Stepwise replacements in an antibody Fv against a DUF192 protein

The target was a DUF192 domain-containing protein from Negativicutes, and the sequence used may represent a single domain of it. The binding site spread over several strands, their connecting loops and a helical patch, mixing exposed aromatic side chains with charged groups and accessible backbone.

Target sequence: MRKIYLSLQDSAADNLLEISVADTFLSRLKGLLGTAELAENQGLLLCNCNSVHMIGMRYALDIVYLDKNGVILKIIENLKPWQTSYCWSAKDTLEVKSGTIQRLHWKVGDQLRQNK

Starting Fv: VH: EVQLVESGGGLVQPGGSLRLSCAASGFTFSRYLMNWVRQAPGKGLEWVGEIEIVANKYTTHYAESVKGRFTISRDDSKNSLYLQMNSLKTEDTAVYYCARLSDYSTSGNDDDYGKAPWGQGTTVTVSS VL: DIVMTQTPLSLSVTPGQPASISCKSSQSYQNPRSAIVVNWVLQKPGQSPQRLIYENSNRASGVPDRFSGSGSGTDFTLKISRVEAEDVGVYYCMQGKNGITFGQGTKLEIK

Predicted starting complex, target first:
């Protein structure tokens, strides 16, 4: 899967997250299944996704729902295996290590941007 | 013990207003998205709407049949959920339940699997 | 809007016999992480609804193992391996992917 680097729009570049992009059927199907837990600054972006289920997962994740501009619409901290969530208007879903939202102080209305 | 208790139901004329309350106990109310669900006499369950937690800006969503007429609010300091119903119609006649339909929580060691409380319901009758 | 269609709408079952309830969604989603996931709810006579099954196949706390759920895509099933008198009531399937939608309900009675 290709990688992108995300941070809050107005934050220092030293808080970058390395995000794998799941934008194909196979990459979305695979997701994080069978993988080791994410490292502190790693995540997965599920493109064209407004809901997630944790069926088959072995660890919890923080879930961030984004609009087309990377604005945070809804957050779910510590979504556990065998749980689900959704966001009616979301364009994409970002999955990060459980605790990341609290550590980086992300809130609804914040904007994530891709860095180069 | 996890408990949800609705109140405020009654008889009201078409075009009238009514405010329902739901008191929560036995769980950390502020951590959960909350729902209203209704059941007309002899009919099935119909979702009315939802309200998010503070971290998600208390965002609300409504079924199309009630949008613009009903308003959901919550007071986390009182463990209370509310439904303000305006411009009531006879088809709004139902038992109204408050419910926690989502399993997710934003914190804690609490295992919320299998805990999805519904209240006992409060009856609203809209009749001339 | 996702419509959930239950069949049958009514069941009459001899005690000790199995029962099966089907729930079909009006839509299927191509994103496998965003597939429809179904909960099952029972409303016993004179009582409030209570959850039986969550996320297609997981039994809620206190639900006997004679209840099982299965399905994926657009087709979901609740099975009761041996119906008991306490199982009477109305069974609803429920989805929560894009708002919450209930099936019409299936009334289970004892012959």
């Amino acid at each position: 899967m290709r990688k992108i680097y995300l941070s809050l729009q107005d934050s220092a570049a030293d808080n970058l997250l390395e995000i794998s992009v799941a934008d194909t059927f196979l990459s979305r199907l695979k997701g994080l299944l069978g993988t080791a837990e994410l490292a502190e600054n790693q995540g997965l972006l599920l493109c064209n996704c407004n809901s997630v289920h944790m069926i088959g997962m072995r660890y919890a994740l923080d879930i961030v729902y984004l609009d087309k501009n990377g604005v945070i619409l809804k957050i779910i901290e510590n979504l556990k295996p065998w749980q689900t969530s959704y966001c009616w208007s979301a364009k994409d879903t970002l999955e990060v290590k459980s605790g990341t939202i609290q550590r980086l102080h992300w809130k609804v209305g914040d904007q994530l941007r891709q860095n180069k | 013990e996890v408990q949800l208790v609705e109140s405020g139901g009654g008889l009201v004329q078409p075009g009238g207003s009514l405010r329902l309350s739901c008191a929560a106990s036995g769980f950390t109310f502020s951590r959960y998205l909350m729902n209203w669900v209704r059941q007309a006499p002899g009919k099935g369950l119909e979702w009315v709407g939802e309200i998010e937690i503070v971290a998600n800006k208390y965002t609300t969503h409504y079924a199309e049949s009630v949008k613009g007429r009903f308003t959901i609010s919550r007071d986390d300091s009182k463990n209370s959920l509310y439904l303000q119903m305006n411009s009531l119609k006879t088809e709004d006649t139902a038992v109204y339940y408050c419910a926690r339909l989502s399993d997710y929580s934003t914190s804690g060691n609490d295992d919320d699997y299998g805990k999805a409380p519904w209240g006992q319901g409060t009856t609203v009758t809209v009749s001339s | 809007d996702i419509v959930m269609t239950q069949t049958p709408l009514s069941l009459s079952v001899t005690p000790g016999q199995p029962a099966s309830i089907s729930c079909k969604s009006s839509q299927s989603y191509q994103n496998p992480r965003s597939a429809i996931v179904v909960n099952w709810v029972l409303q016993k006579p004179g009582q409030s609804p209570q959850r039986l099954i969550y996320e297609n196949s997981n039994r809620a706390s206190g639900v006997p193992d004679r209840f099982s759920g299965s399905g994926s895509g657009t087709d979901f099933t609740l099975k009761i391996s041996r119906v008991e008198a306490e199982d009477v009531g109305v069974y609803y399937c429920m989805q929560g992917k894009n708002g919450i939608t209930f099936g019409q309900g299936t009334k289970l009675e004892i012959k």

All structures and binding changes described here were predictions of a computational model, not experimental observations. Residues were numbered sequentially along each chain, without an antibody numbering scheme.

In the starting complex, heavy-chain CDR-H2 met target Lys74, Ile75 and Tyr86, while CDR-H3 lay along the stretch from target Lys74 to Ser85. Light-chain CDR-L1 reached target Arg28, Ser51 and His53, CDR-L2 covered target Trp82 to Thr84, and CDR-L3 met target Asn50 and Ser51. Each step was made from, and compared with, the best design so far, called the parent sequence.

Step 1 combined heavy-chain p.Tyr104Met and p.Asp110Met with light-chain p.Ser34Gly. Tyr104 had hydrogen-bonded to target Lys74 and rested against target Ile76, Leu79 and Ser85. Asp110 had grazed target Lys80, and Ser34 had hydrogen-bonded to the backbone and side chain of target Ser51. According to the structural model, the set greatly decreased binding. No reliable pose emerged. Removing an aromatic ring and two bonding hydroxyls was a plausible cause, though the replacements could not be judged separately.

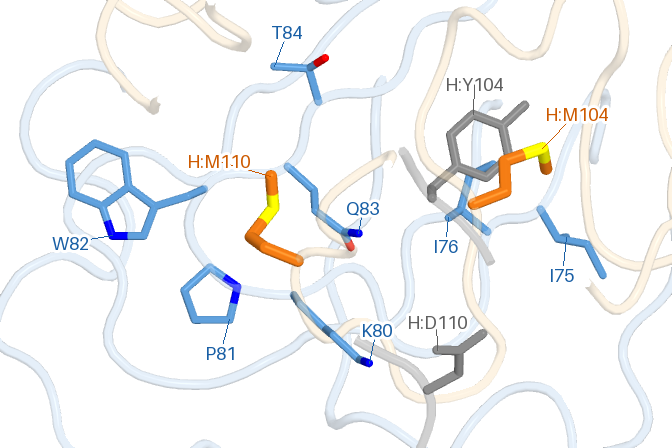
Heavy-chain p.Tyr104Met and p.Asp110Met laid onto the parent pose near target Ile76, Lys80 and Gln83, with old side chains gray, new ones orange and target residues blue. In every panel, a dashed line is a polar contact in that particular model; the text counts only contacts that most of the models share.

Step 2 made heavy-chain p.Tyr104Arg with light-chain p.Glu55Asp and p.Gly99Asp. Tyr104 had the contacts just described, Glu55 had lain against target Trp82, Gln83 and Thr84 while bonding to the backbone of the latter two, and Gly99 had brushed target Tyr86 and Trp88. Predicted binding worsened. The variant could not be placed with confidence. Arginine may have suited the partly hydrophobic patch poorly, and the shorter Asp55 may have fallen short of the target backbone.

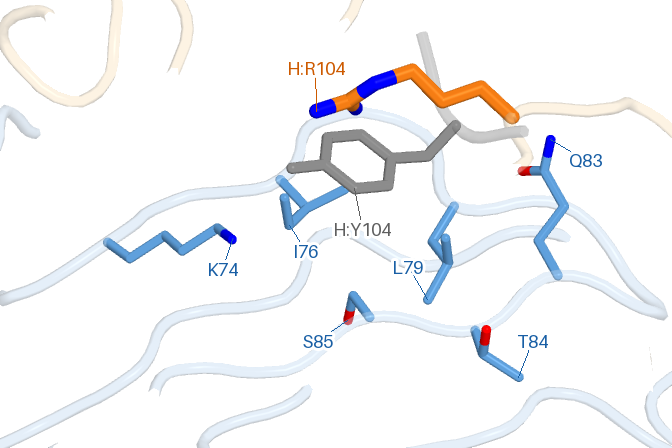
Heavy-chain p.Tyr104Arg laid onto the parent pose among target Lys74, Ile76, Leu79 and Ser85.

Step 3 was heavy-chain p.Arg31Lys, at a CDR-H1 position with no lasting target contact. The prediction: a better binder, which became the parent sequence. Lys31 made no stable contact either. Elsewhere, light-chain Glu55 gained a hydrogen bond to target Thr84 and lost one to the backbone of target Gln83, and light-chain Val37 left target Thr84. These indirect shifts did not clearly explain the gain.

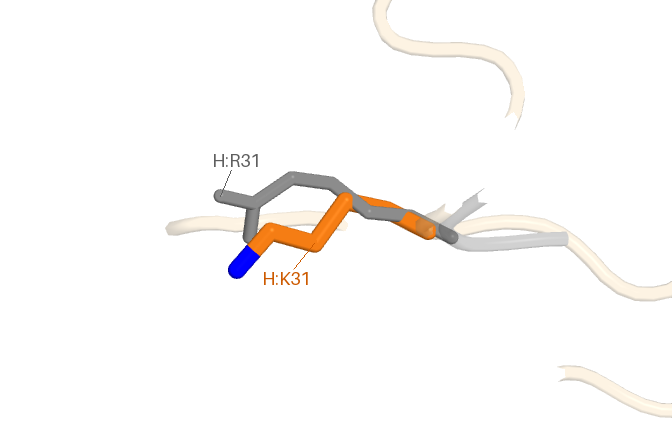
Heavy-chain p.Arg31Lys, with no target residue near enough to be drawn.

Step 4 joined heavy-chain p.Glu50Trp and p.Ser105Gln to light-chain p.Pro32Trp. Glu50 had packed against and hydrogen-bonded to target Tyr86, and Ser105 had skimmed target Glu77, Asn78, Lys80 and Gln83. Pro32 had sat against target Phe25, Arg28 and Leu29, its backbone bonding to target His53. Introducing the three was predicted to lower binding sharply. No dependable pose was found, perhaps because two bulky tryptophans could not fit where smaller residues already met the target.

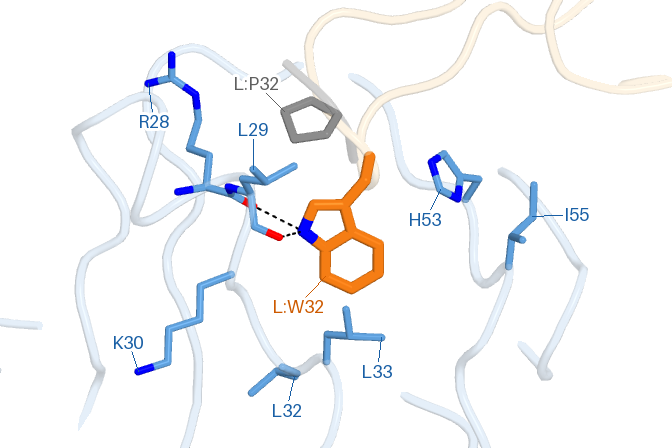
Light-chain p.Pro32Trp beside target Arg28, Leu29, Leu32 and His53.

Step 5 was light-chain p.Lys97Gln in CDR-L3, where lysine had hydrogen-bonded to target Asn50 and Ser51. The variant gave approximate parity in predicted affinity and was not carried forward. Gln97 kept only the bond to target Ser51, while light-chain Val37 and Glu55 lost packing with target Ile55 and Gln83, respectively. The positive charge therefore seemed dispensable.

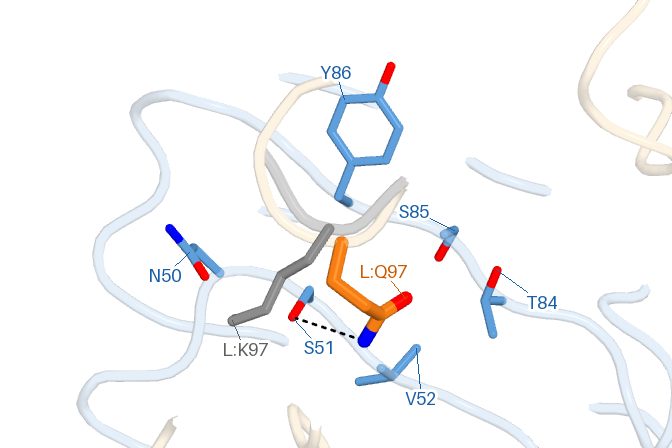
Light-chain p.Lys97Gln near target Asn50, Ser51 and Tyr86.

Step 6 was light-chain p.Asn31His in CDR-L1, where asparagine had leaned on target Arg28. The binder with histidine was predicted to outbind the parent sequence and replaced it. His31 retained target Arg28 and also reached target Leu46 and Cys49. Light-chain Arg33 gave up target Leu46, and heavy-chain Tyr113 gained a hydrogen bond to the backbone of target Trp82. The imidazole ring probably covered more of this mixed surface while remaining polar.

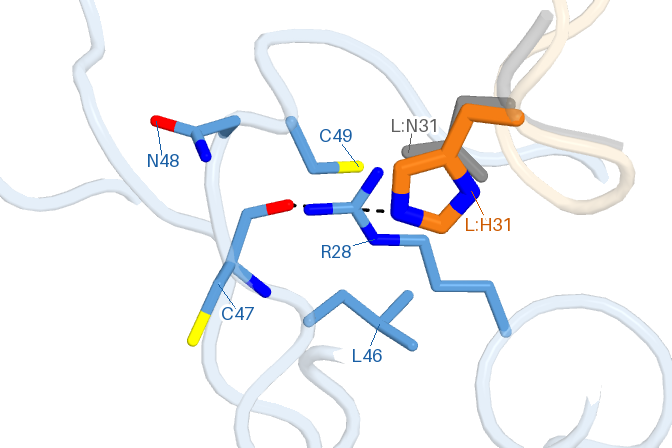
Light-chain p.Asn31His with target Arg28, Leu46 and Cys49.

Step 7 made light-chain p.Asn58His, p.Gly96Phe and p.Lys97Ile. Asn58 had touched target Trp82, the Gly96 backbone had bonded to target Trp88, and Lys97 had bonded to target Asn50 and Ser51. According to the model, the set left binding essentially unaffected, and the parent sequence stayed. His58 and Phe96 preserved the old contacts, with Phe96 adding packing against target Thr84 and Tyr86. Ile97 rested on target Ser51 and bonded through its backbone to target Trp88, while light-chain Arg33 lost target Val52. New packing may have offset the lost side-chain hydrogen bonds.

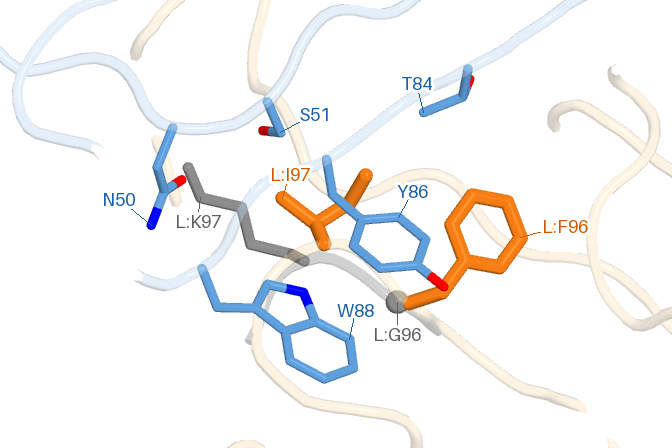
Light-chain p.Lys97Ile and p.Gly96Phe near target Ser51, Thr84, Tyr86 and Trp88.

Step 8 was light-chain p.Ser34Val alone, at the CDR-L1 serine that had bonded to both backbone and side chain of target Ser51. Modelled binding worsened greatly. No trustworthy pose remained. Valine is branched and has no hydroxyl, which suggested that the site needed a small hydrogen-bonding side chain, something the glycine of step 1 also lacked.

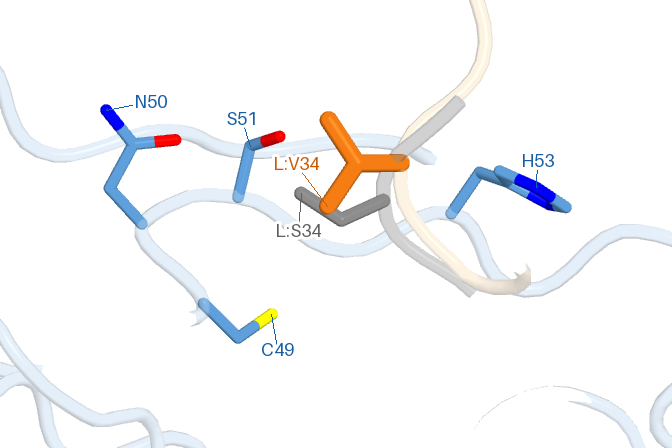
Light-chain p.Ser34Val beside target Asn50, Ser51 and His53.

Step 9 combined heavy-chain p.Ile53Thr and p.Ala55Arg in CDR-H2 with p.Ser107Thr in CDR-H3. Ala55 had rested on target Ile75, and the other two had no consistent target contact. The computed result: a better binder, so all three entered the parent sequence. Arg55 formed a salt bridge with target Glu77, Thr107 lightly touched the same glutamate, and Thr53 made no stable contact. Heavy-chain Asp103 and Tyr113 lost hydrogen bonds to target Gln83 and Trp82, respectively. A long cationic side chain reaching an acidic loop residue was the likeliest explanation, but no variant isolated it.

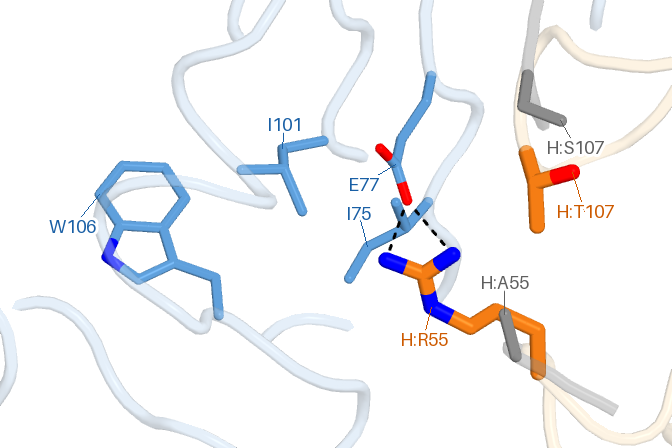
Heavy-chain p.Ala55Arg and p.Ser107Thr with target Ile75, Glu77, Ile101 and Trp106.

Step 10 was heavy-chain p.Ser105Arg, at a CDR-H3 serine that had only grazed target Ile76 and Glu77. Introducing it lowered predicted binding steeply. Arg105 was just as marginal and formed no salt bridge. Heavy-chain Gly108 lost its backbone hydrogen bonds to target Glu77 and Lys80, and heavy-chain Glu50 left target Trp88, although heavy-chain Lys57, Asp103 and Thr107 gained contacts. The large side chain may have disturbed the loop shape that paired with the target backbone.

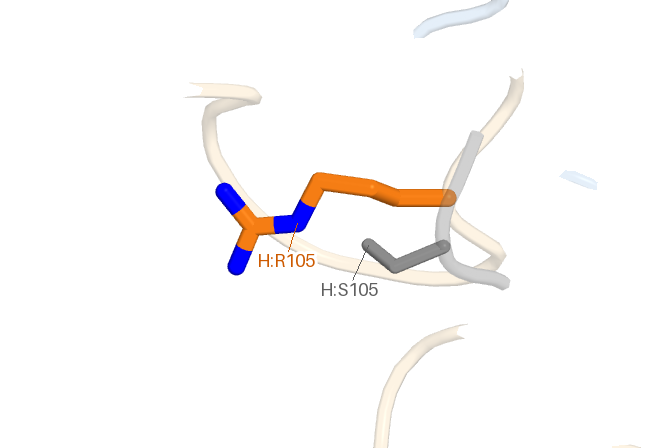
Heavy-chain p.Ser105Arg, with no target residue within drawing distance.

Step 11 was light-chain p.Pro32Asp. Proline had packed against target Arg28 and Leu29 and bonded through its backbone to target His53. The variant showed a loss in predicted affinity. Asp32 kept the backbone bond but lost the packing, and neighbouring light-chain His31 and Arg33 lost target Leu46 and Leu33, respectively. Light-chain Glu55 gained a bond to the backbone of target Thr84. The helical patch appeared to prefer a compact, rigid, nonpolar residue, which neither aspartate nor the earlier tryptophan supplied.

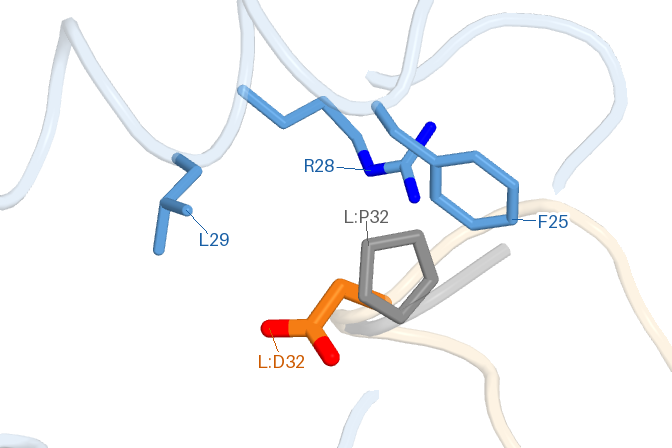
Light-chain p.Pro32Asp near target Phe25, Arg28 and Leu29.

Step 12 brought together heavy-chain p.Asp103Ser and p.Thr106Asp and light-chain p.Ser34Gly. Asp103 had brushed target Trp82 and Gln83, Thr106 had paired backbone to backbone with target Glu77, and Ser34 had bonded to target Ser51. This binder was predicted to underperform the parent sequence by a wide margin. Ser103 still brushed target Gln83 and Asp106 kept the backbone bond, but Gly34 merely skimmed target Ser51 and His53. Light-chain Arg33 and Glu55 lost some packing, while heavy-chain Glu50 gained a bond to target Trp88. The missing Ser34 hydroxyl was again a suspect, as was repulsion between Asp106 and target Glu77.

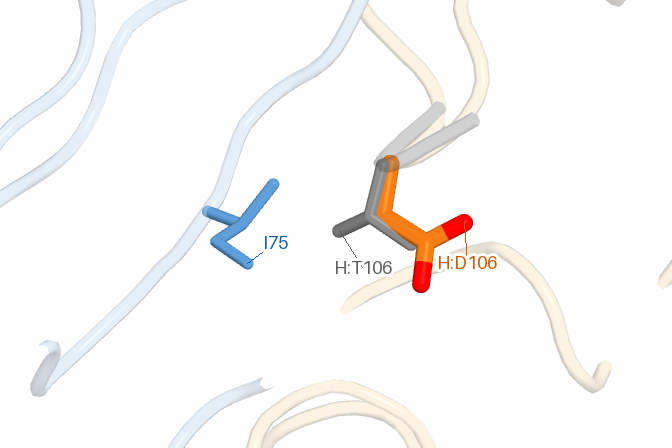
Heavy-chain p.Thr106Asp beside target Ile75.

Step 13 made heavy-chain p.Gly108Asn with light-chain p.His31Trp and p.Lys97His. The Gly108 backbone had bonded to target Glu77 and Lys80, His31 had lain against target Arg28 and Leu46, and Lys97 had bonded to target Asn50 and Ser51. According to the model, the combination strongly decreased binding. Its pose was too uncertain to read. Asparagine may have resisted a backbone shape open to glycine, or tryptophan may have overfilled the space that histidine occupied.

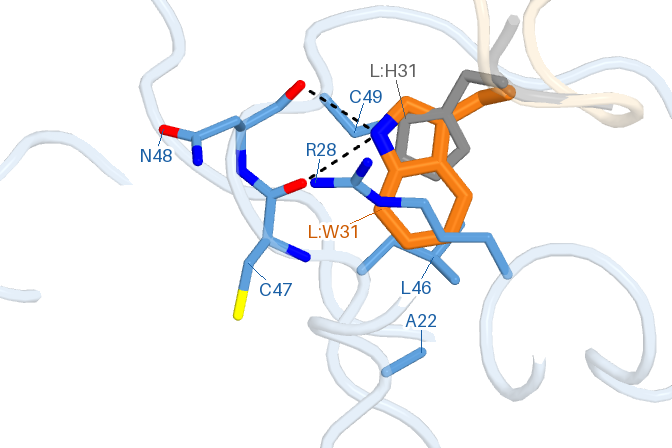
Light-chain p.His31Trp among target Ala22, Arg28, Leu46 and Cys49.

Step 14 combined heavy-chain p.Arg55Phe and p.Thr107Arg with light-chain p.Tyr54Trp. Arg55 had formed the salt bridge with target Glu77, Thr107 had grazed that residue, and framework Tyr54 had lightly touched target Trp82. Predicted binding worsened severely. The model settled on no reliable arrangement. Phenylalanine could not have kept the salt bridge, although either of the other enlarged side chains might also have contributed.

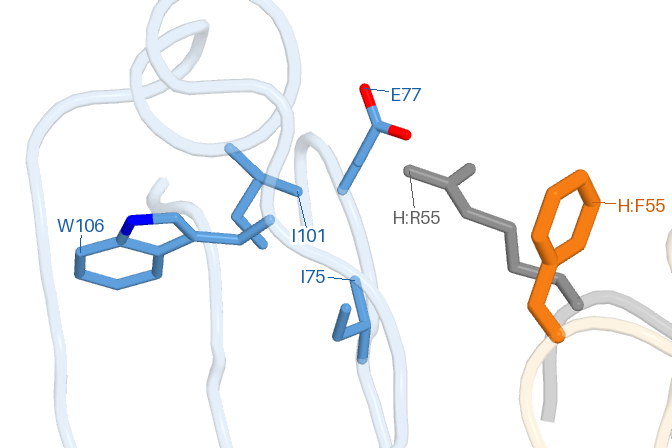
Heavy-chain p.Arg55Phe laid onto the parent pose near target Ile75, Glu77 and Trp106.

Step 15 was heavy-chain p.Glu50Val in CDR-H2. Glutamate had hydrogen-bonded to target Tyr86 and packed against target Tyr86 and Trp88. The prediction: a much worse binder. Val50 retained only target Trp88. Heavy-chain Tyr113 also lost its bond to target Pro81 and its packing with target Gln83, and light-chain Arg33 lost target Leu33. Target Tyr86 probably needed a hydrogen-bond acceptor with glutamate's reach, which neither valine nor the earlier tryptophan offered.

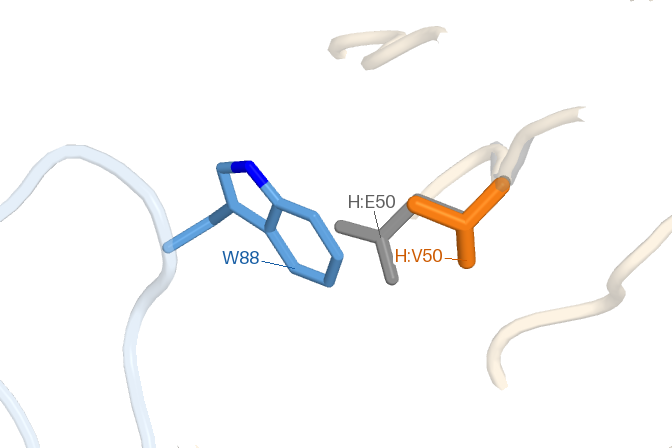
Heavy-chain p.Glu50Val beside target Trp88, with the parent binder laid onto the new pose.

Step 16 was heavy-chain p.Asn56Ile, also in CDR-H2. Asparagine had rested against target Lys74 and hydrogen-bonded to the backbone of target Ile75. Introducing isoleucine was predicted to lower binding greatly. The pose shifted, and Ile56 met target Leu73 and Val108 instead. Some contacts formed elsewhere, but heavy-chain Trp47 left target Trp88 and heavy-chain Glu50 left target Tyr86. The amide had probably helped hold the loop in register with the target strand.

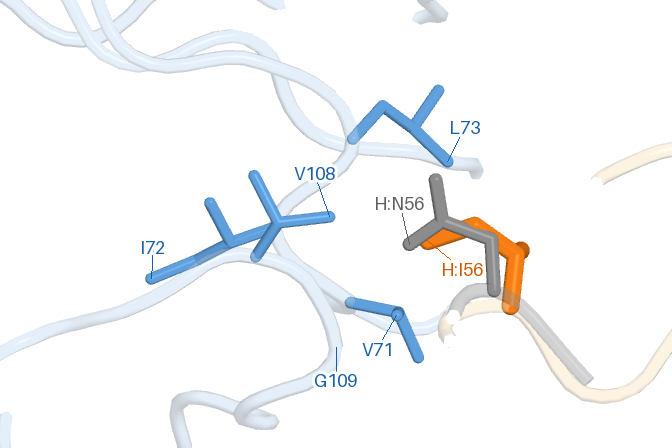
Heavy-chain p.Asn56Ile near target Leu73 and Val108, with the parent binder laid onto the new pose.

The best design overall came from step 9 and carried heavy-chain p.Arg31Lys, p.Ile53Thr, p.Ala55Arg and p.Ser107Thr with light-chain p.Asn31His. It was predicted to bind far better than the starting Fv, and its interface was modelled with moderate confidence.

Final Fv: VH: EVQLVESGGGLVQPGGSLRLSCAASGFTFSKYLMNWVRQAPGKGLEWVGEIETVRNKYTTHYAESVKGRFTISRDDSKNSLYLQMNSLKTEDTAVYYCARLSDYSTTGNDDDYGKAPWGQGTTVTVSS VL: DIVMTQTPLSLSVTPGQPASISCKSSQSYQHPRSAIVVNWVLQKPGQSPQRLIYENSNRASGVPDRFSGSGSGTDFTLKISRVEAEDVGVYYCMQGKNGITFGQGTKLEIK

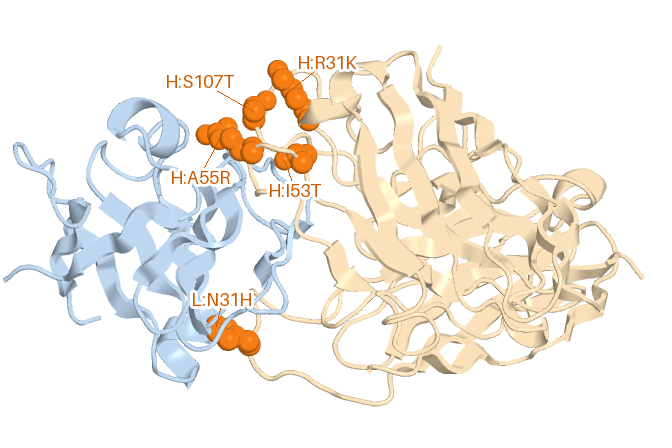
The whole final complex, with the target pale blue, the binder pale orange and side chains that differ from the start as orange spheres.

On the heavy chain, the predictions favored an acceptor, Glu50, for target Tyr86 and an amide, Asn56, for the backbone of target Ile75. They also favored a cation at position 55 facing target Glu77 and aromatic Tyr104 against target Ile76, Leu79 and Ser85, though both inferences rested on combined replacements. In CDR-H3, small residues at position 105, and possibly 108, seemed to let the backbone pair with the target loop around Glu77.

On the light chain, the predictions favored histidine at position 31 against target Arg28 and Leu46, compact Pro32 against the target helix, and the Ser34 hydroxyl at target Ser51. Light-chain Arg33 bridged to target Glu95 but was never varied, while light-chain positions 58, 96 and 97 tolerated some replacements without predicted gain. The predictions argued against exchanging heavy-chain Glu50, heavy-chain Asn56 or light-chain Ser34 for hydrophobic residues, against arginine at heavy-chain 105 or aspartate at light-chain 32 despite opposite charges nearby, and, less certainly, against adding tryptophans where the surfaces already met.